Mutations in a minibinder designed against a bacterial ASCH domain-containing protein

The target is a bacterial ASCH domain-containing protein.

Target sequence: MTACGWRALSIIQPWTWCIAHGFKTVENRNWKPGNPGLRFRGDVLLHAGQKFDRDDYDWIAETFPNIPLPLPHEFERGGIIGRARIVDVVREMDSPWFFGPIGLVMADASPLPFQPCKGALGFFNPGEAARPFASPIPAHLAQGRLL

Starting binder sequence: MAELTLAQWVEAAVRYGRKRGLSEAEIRELYEEEVGPAFDSAAVQRFVKEIRERVRRRKREARQ

This is the structural model for those sequences.
Amino acid sequence: MTACGWRALSIIQPWTWCIAHGFKTVENRNWKPGNPGLRFRGDVLLHAGQKFDRDDYDWIAETFPNIPLPLPHEFERGGIIGRARIVDVVREMDSPWFFGPIGLVMADASPLPFQPCKGALGFFNPGEAARPFASPIPAHLAQGRLL
Amino acid sequence: MAELTLAQWVEAAVRYGRKRGLSEAEIRELYEEEVGPAFDSAAVQRFVKEIRERVRRRKREARQ
């Protein structure tokens, strides 16, 4: 009966924002084939790291002029800013957001109220920072909503 | 989400590199190295990645 079923993943801004708002559907990682994180599927909190990459921001703005990016100073950092669901891990993908060598495929992304939280490498347990958010819904319960 | 064609993706990367001070020769060199007779998503992804890395390197050198 642990209070936290959430896992979190730290991502450098502005990529975290792009995933949380549904524009970017893949997270690129250079994990080795034996990394147990490659087997994870399920709900994940999107943690914005402390860094903001201005070069990546400029590239996004040039490549996707229709994305309503916040101004560089408006990006939230050092906490949880959204949630998504990891549905697949791929080594190739026809997407301008995929650079590899592996991609964590994201679905059902949505922004969440900012919650300060320390980041970590790989998937991590956000602990008390996840308390404001509802626990992940088991898949078998989600299919029965209001029938 | 509007999806980019491979050609549009290349054009965006070229424009990005040009605005960030890459020469036409540098951009053409990277294109020829990464995009061969198989004009596909993987080749374009490598080209874009190299353009971005070259821009990043240029910025580091300019600060020194």
């Amino acid at each position: 009966m642990t209070a936290c079923g959430w896992r979190a993943l730290s991502i450098i801004q502005p990529w975290t924002w792009c995933i949380a708002h549904g524009f970017k559907t893949v997270e690129n990682r250079n994990w080795k084939p034996g990394n147990p994180g490659l087997r994870f599927r399920g709900d994940v909190l999107l943690h914005a790291g402390q860094k903001f990459d201005r070069d990546d921001y400029d590239w996004i703005a040039e490549t996707f002029p229709n994305i309503p990016l916040p101004l560089p100073h408006e990006f939230e950092r050092g906490g949880i800013i959204g949630r998504a669901r990891i549905v697949d891990v791929v080594r190739e993908m026809d997407s301008p957001w995929f650079f590899g060598p592996i991609g964590l495929v994201m679905a059902d992304a949505s922004p969440l109220p900012f919650q300060p939280c320390k980041g970590a490498l790989g998937f991590f347990n956000p602990g008390e920072a996840a308390r404001p958010f509802a626990s992940p819904i088991p898949a078998h319960l989600a299919q029965g909503r209001l029938l | 989400m509007a999806e980019l064609t491979l050609a549009q993706w290349v054009e965006a990367a070229v424009r990005y590199g040009r605005k960030r001070g890459l020469s036409e020769a540098e951009i053409r060199e990277l294109y020829e190295e990464e995009v061969g007779p198989a004009f596909d998503s993987a080749a374009v992804q490598r080209f874009v990645k190299e353009i971005r890395e070259r821009v990043r390197r240029r910025k580091r050198e300019a600060r020194q």

All structures and binding outcomes described here are computational predictions rather than measurements.

The first candidate carries V48I+R52A. Once these mutations are made, the binder is predicted to grip the target far more loosely than the starting design does. In the binder's third helix, Val48 originally rests against target Trp59 and Phe99, while Arg52 lies against target Trp15 and Trp59 and forms a salt bridge with Asp56. The variant cannot be placed reliably. Alanine removes both reach and charge, and isoleucine adds bulk, so either could be responsible.

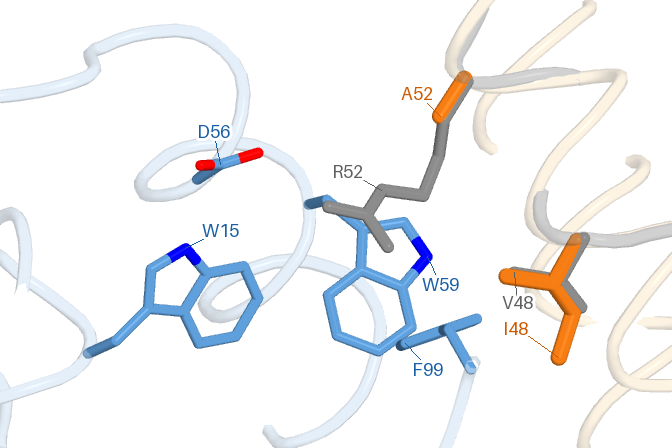
V48I and R52A near target Trp15, Asp56, Trp59 and Phe99, with old side chains in gray, new ones in orange and target residues in blue. The close-ups each come from a single predicted structure, whose polar contacts are dashed; a bond that most other predictions lack is treated as absent in the text.

By the model's reckoning, the A62L variant is a stronger binder than the starting design. Neither alanine nor leucine at this position, near the end of the third helix, makes a lasting contact with the target, so the contacts do not explain the gain. A62L is carried forward.

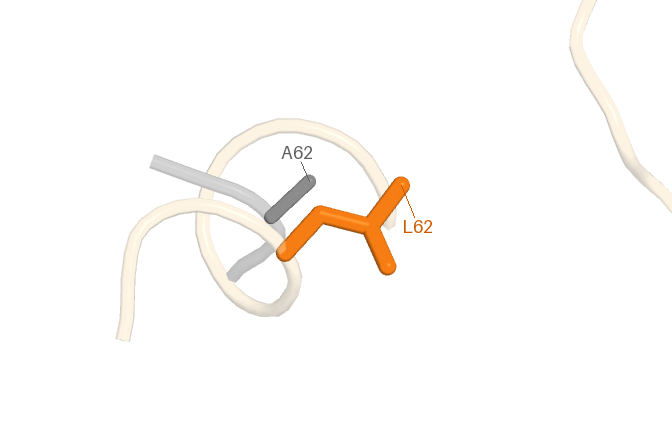
A62L, with no target residue near enough to be drawn.

R15H+Q45E likely makes the binder much looser than the best design so far. Binder Arg15, in the first helix, pairs with target Glu62 and hydrogen-bonds to its backbone. Binder Gln45, in the third, bonds to the backbone of target Met93 and Ser95 and touches Phe98. No dependable complex emerges, perhaps because histidine is short and mostly uncharged, and glutamate lacks glutamine's hydrogen-bond donor.

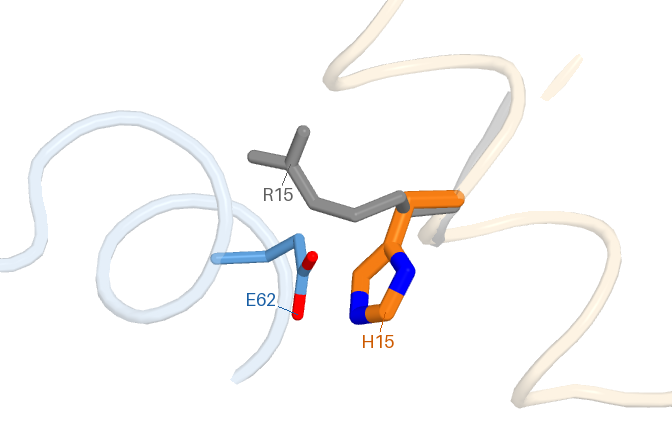
R15H beside target Glu62.

With S41D, the binder is expected to hold the target far more loosely than the best design so far does. Binder Ser41, in the third helix, hydrogen-bonds to target Asp94. The variant's placement is uncertain, but an aspartate here would set one negative charge against another, a plausible reason why this mutation alone costs so much.

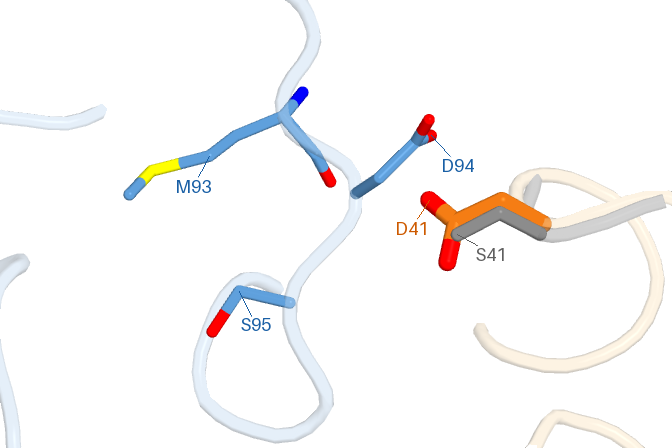
S41D with target Met93, Asp94 and Ser95.

The W9V+Y16I+Q45F+K49V variant is computed to be a much weaker binder than the best design so far. Beforehand, binder Trp9 covers target Ser95 and Pro96, and binder Tyr16 lies among target Asp58, Trp59 and Glu62 while bonding to the Asp55 backbone. Binder Lys49 only grazes target Phe99. Both aromatic side chains and the Gln45 amide disappear together, leaving no clear binding mode and no single mutation to blame.

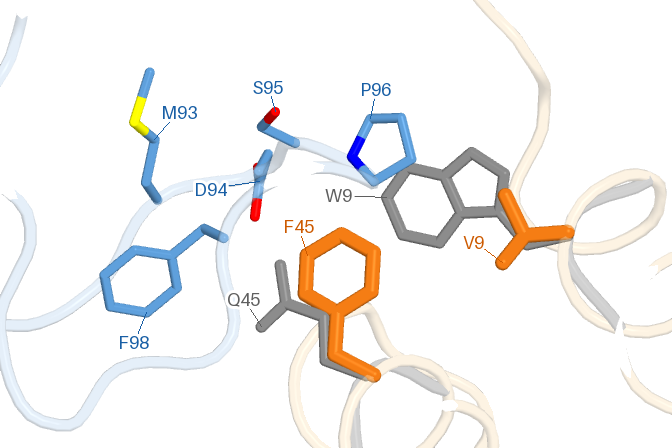
Q45F and W9V with target Met93, Asp94, Ser95, Pro96 and Phe98.

W9I+R20H+R52L+K59R is predicted to loosen binding greatly relative to the best design so far. Binder Arg20, Arg52 and Lys59 form salt bridges with target Asp58, Asp56 and Asp55, respectively, and the variant has no trustworthy placement. Leucine at 52 is hydrophobic but cannot pair with an acid, while isoleucine at 9 offers target Pro96 no broad ring. Either loss may contribute.

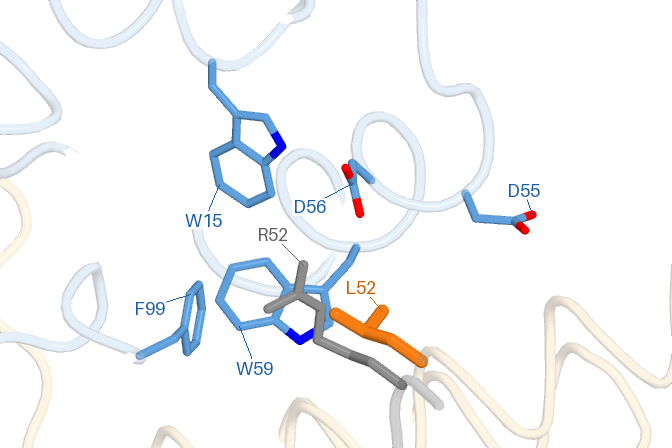
R52L with target Trp15, Asp55, Asp56, Trp59 and Phe99.

Once E3G+W9L+R15Y+K59Y is introduced, the modelled grip is far looser than that of the best design so far. Binder Glu3 has no regular partner on the target, although glycine could destabilize the first helix. The other mutations remove the ring lying on target Pro96 and the positive charges facing target Glu62 and Asp55. The resulting complex is too uncertain for new contacts to be read.

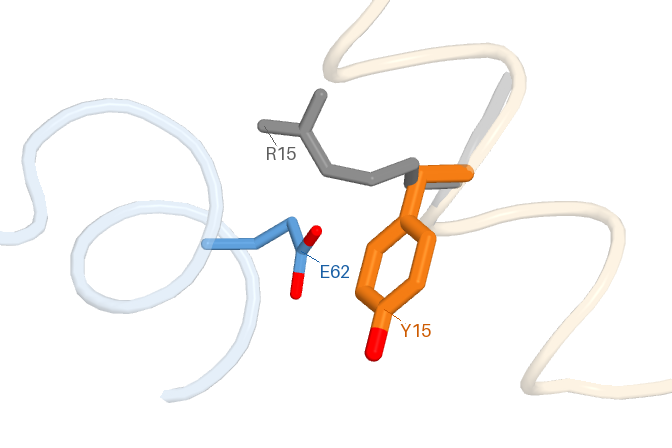
R15Y beside target Glu62.

The model rates the M1V+A2T+F39N+E50R variant a stronger binder than the best design so far. None of the replaced residues touches the target consistently in the parent design. Now Thr2, in the binder's N-terminal loop, nestles against target Phe23, Phe64, Ile67 and Trp97 and hydrogen-bonds to Trp97, while binder Val1 brushes target Phe23. Binder Asn39 and Arg50 stay out of contact. Threonine's methyl and hydroxyl groups seem suited to this largely hydrophobic patch, though its effect is not isolated. All four mutations are carried forward.

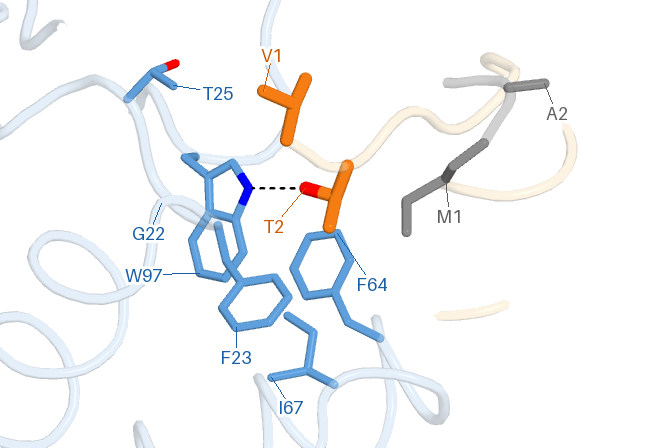
A2T and M1V with target Phe23, Phe64, Ile67, Trp97 and their neighbours.

K19P+Q45I likely yields a much looser binder than the best design so far. Proline at 19 gives up the salt bridge to target Glu62 and may distort the first helix. Isoleucine at 45 touches target Asp94, Ser95 and Pro96, but its side chain cannot reproduce glutamine's hydrogen bonds. The binder shifts: its Lys49 now bonds to the backbone of target Ser95 and Phe98, while its Thr2 loses target Phe64, Ile67 and the bond to Trp97.

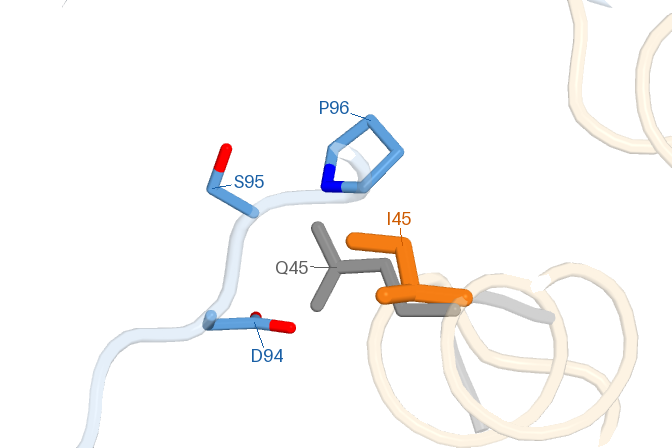
Q45I with target Asp94, Ser95 and Pro96.

After L4V+R15Y, the binder is expected to grip far less tightly than the best design so far does. It docks differently, with binder residue 4 moving from target Phe64 to Pro96. Binder Tyr15 hydrogen-bonds to target Asp55 and Asp56 and leans on Trp59, whereas arginine pairs with target Glu62. That charge pair may help hold the first helix in register.

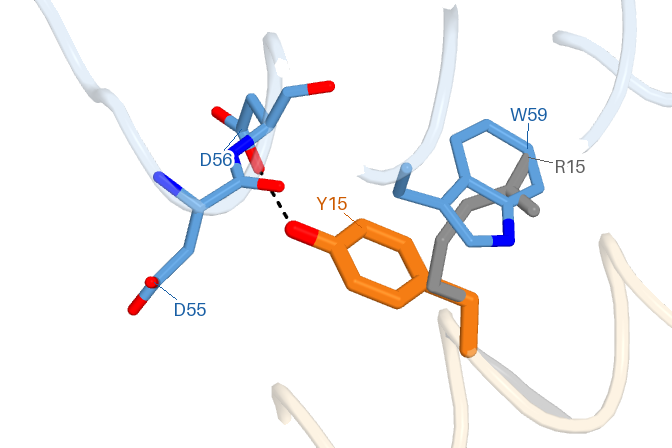
R15Y with target Asp55, Asp56 and Trp59.

By the model's estimate, the T2F+Y16I variant is a far weaker binder than the best design so far. It finds no convincing position on the target. Phenylalanine may be too large for the niche of binder Thr2 and has no hydroxyl for target Trp97. Isoleucine at 16 lacks both the ring that meets target Trp59 and a polar tip to reach the Asp55 backbone.

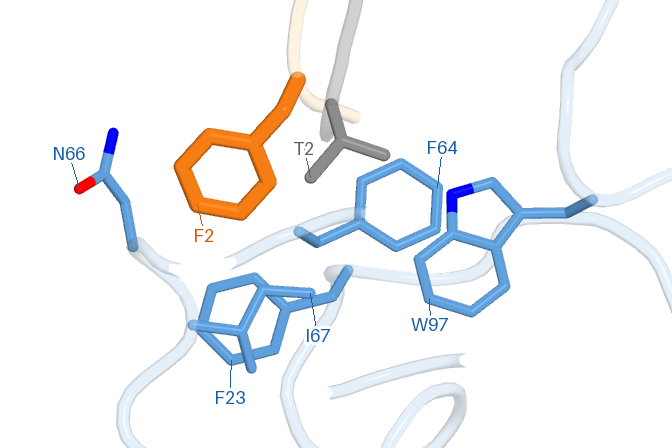
T2F with target Phe23, Phe64, Asn66, Ile67 and Trp97.

V48F is predicted to make the binder much looser than the best design so far. Phenylalanine still contacts target Trp59 and Phe99, but binder Tyr16 loses its bond to the target Asp55 backbone, and binder Tyr16 and Arg20 no longer press against target Asp58. New contacts from binder Leu4 to target Thr63 and binder Arg20 to target Asp55 do not compensate. The larger ring probably acts as a wedge that disturbs the first helix's fit.

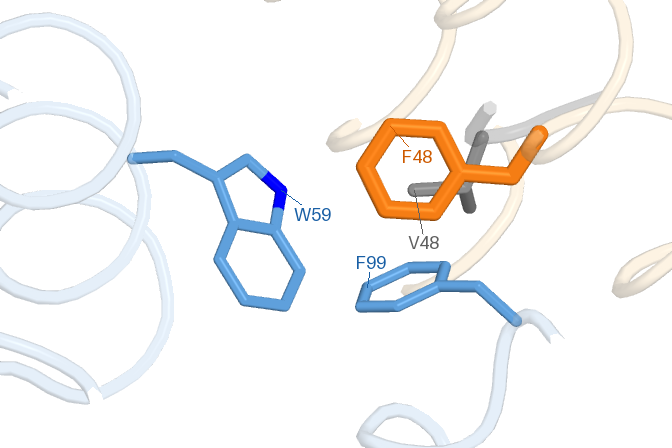
V48F with target Trp59 and Phe99.

With V1W+K19N+R20Y+R56Y in place, the computed grip is far looser than that of the best design so far. Binder Trp1 only skims target Phe23 and Phe64. Binder Asn19 and Tyr20 offer hydrogen bonds in place of salt bridges to target Glu62 and Asp58. Binder Tyr56 still touches target Asp55 but forfeits arginine's bridges to Asp53, Asp55 and Asp56. Removing so much positive charge opposite an acidic surface is a likely cause.

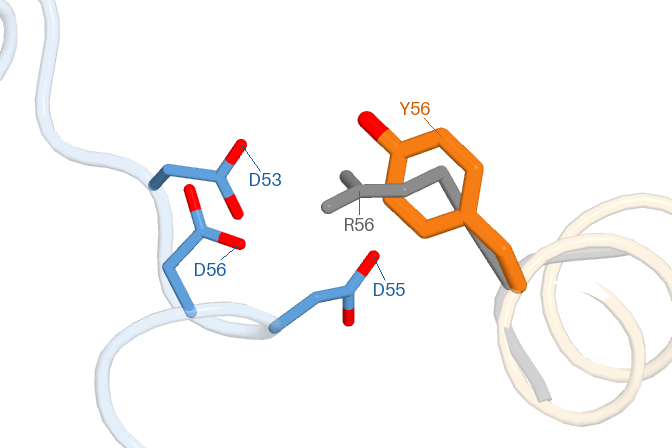
R56Y with target Asp53, Asp55 and Asp56.

The K19R+Q45M+V48Q+R56K variant is modelled as a much weaker binder than the best design so far, with no reliable bound arrangement. Binder positions 19 and 56 keep their charge, which makes the other mutations the likelier causes. Methionine lacks the amide that bonds to the target backbone, and glutamine at 48 would bring a polar group against target Trp59 and Phe99.

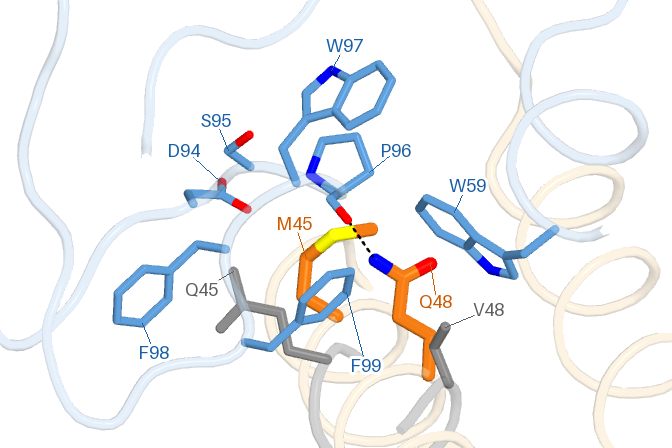
Q45M and V48Q with target Trp59 and the loop from Asp94 to Phe99.

V1M+R20N+R56K+E61R likely leaves the binder neither appreciably tighter nor looser than the best design so far. Binder Asn20 loses the bridge to target Asp58, but binder Lys59 picks that partner up, and binder Lys56 still pairs with target Asp53 and Asp56. Binder Met1 grazes target Gly22 and Phe23, and position 61 remains out of contact. The acidic patch appears to tolerate some rearrangement of positive charges. These mutations are not kept.

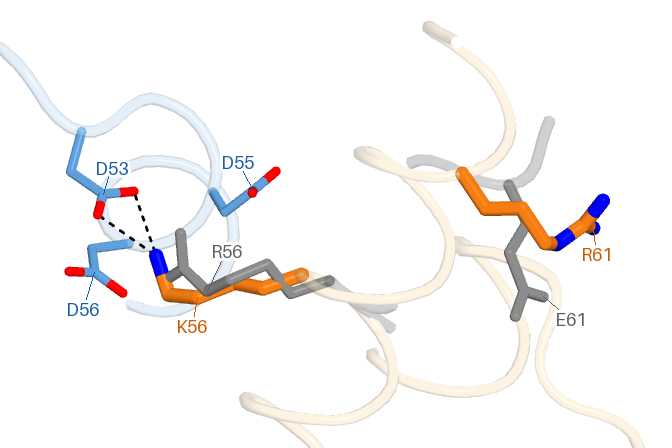
R56K and E61R with target Asp53, Asp55 and Asp56.

Once L4S+K59Q is made, the binder is predicted to grip more tightly than the best design so far does. Serine at 4 gives up leucine's contact with target Phe64, and glutamine at 59 touches target Asp55 without the former salt bridge. Binder Val1 gains contact with target Asp94, and binder Lys49 with target Phe99, while binder Thr2 loses target Phe64, Ile67 and its bond to Trp97. This mixed exchange does not clearly explain the improvement. Both mutations are carried forward.

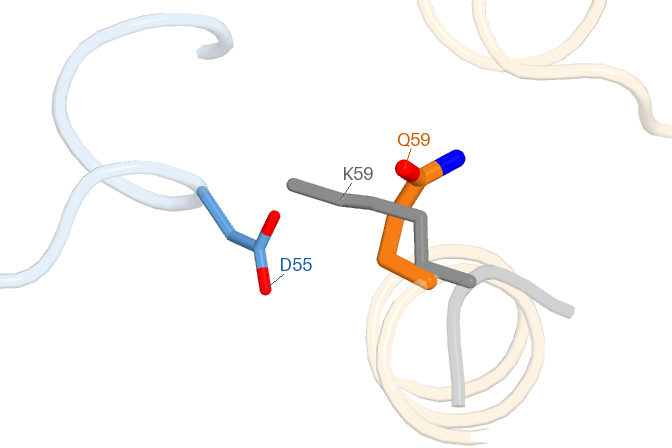
K59Q beside target Asp55.

In the model's assessment, the Y16D+K49F variant is a far weaker binder than the best design so far, and its position on the target is unresolved. Aspartate at 16 would replace a well-packed ring with a negative charge near target Asp58 and Glu62. Phenylalanine at 49 may also disturb the contact with target Phe99.

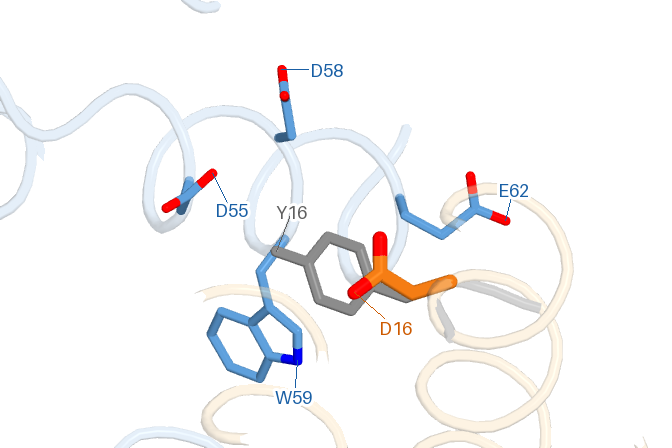
Y16D with target Asp55, Asp58, Trp59 and Glu62.

The best design overall carries M1V+A2T+L4S+F39N+E50R+K59Q+A62L. It is predicted to bind far better than the starting design, with a confidently modelled interface.

Final binder sequence: VTESTLAQWVEAAVRYGRKRGLSEAEIRELYEEEVGPANDSAAVQRFVKRIRERVRRRQRELRQ

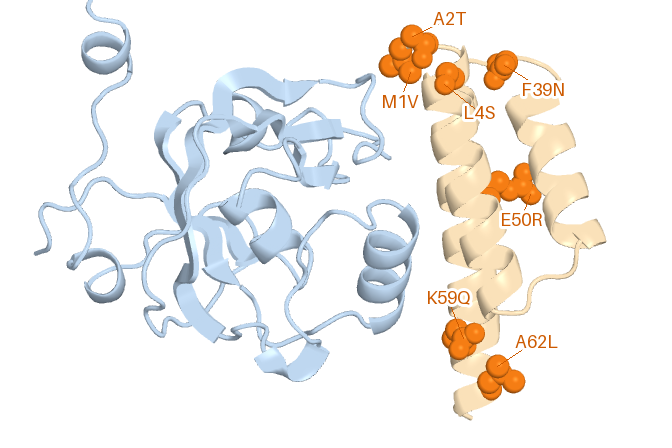
The final complex, with the target in pale blue, the binder in pale orange and side chains that differ from the start as orange spheres.

The predictions favor a binder that meets the target's acidic surface with long, positively charged side chains: Arg15 and Lys19 opposite target Glu62, Arg52 across target Trp15, Trp59 and Asp56, and arginine or perhaps lysine at 56 beside target Asp53 and Asp56. Charge at binder positions 20 and 59 appears more dispensable. They also favor aromatic rings at binder positions 9 and 16, against target Pro96 and Trp59, and a glutamine at 45 to bond with the target's loop backbone, although all these preferences come from combined mutations.

Single mutations give the clearest guidance, favoring serine over aspartate at binder position 41, next to target Asp94, and compact valine over phenylalanine at 48, against target Trp59 and Phe99. The predictions disfavor acids facing acids, extra bulk at 48, proline in the first helix and wholesale loss of positive charge. The predicted gains all come from changes near the binder's ends or outside the main contact surface, with the central residues left intact.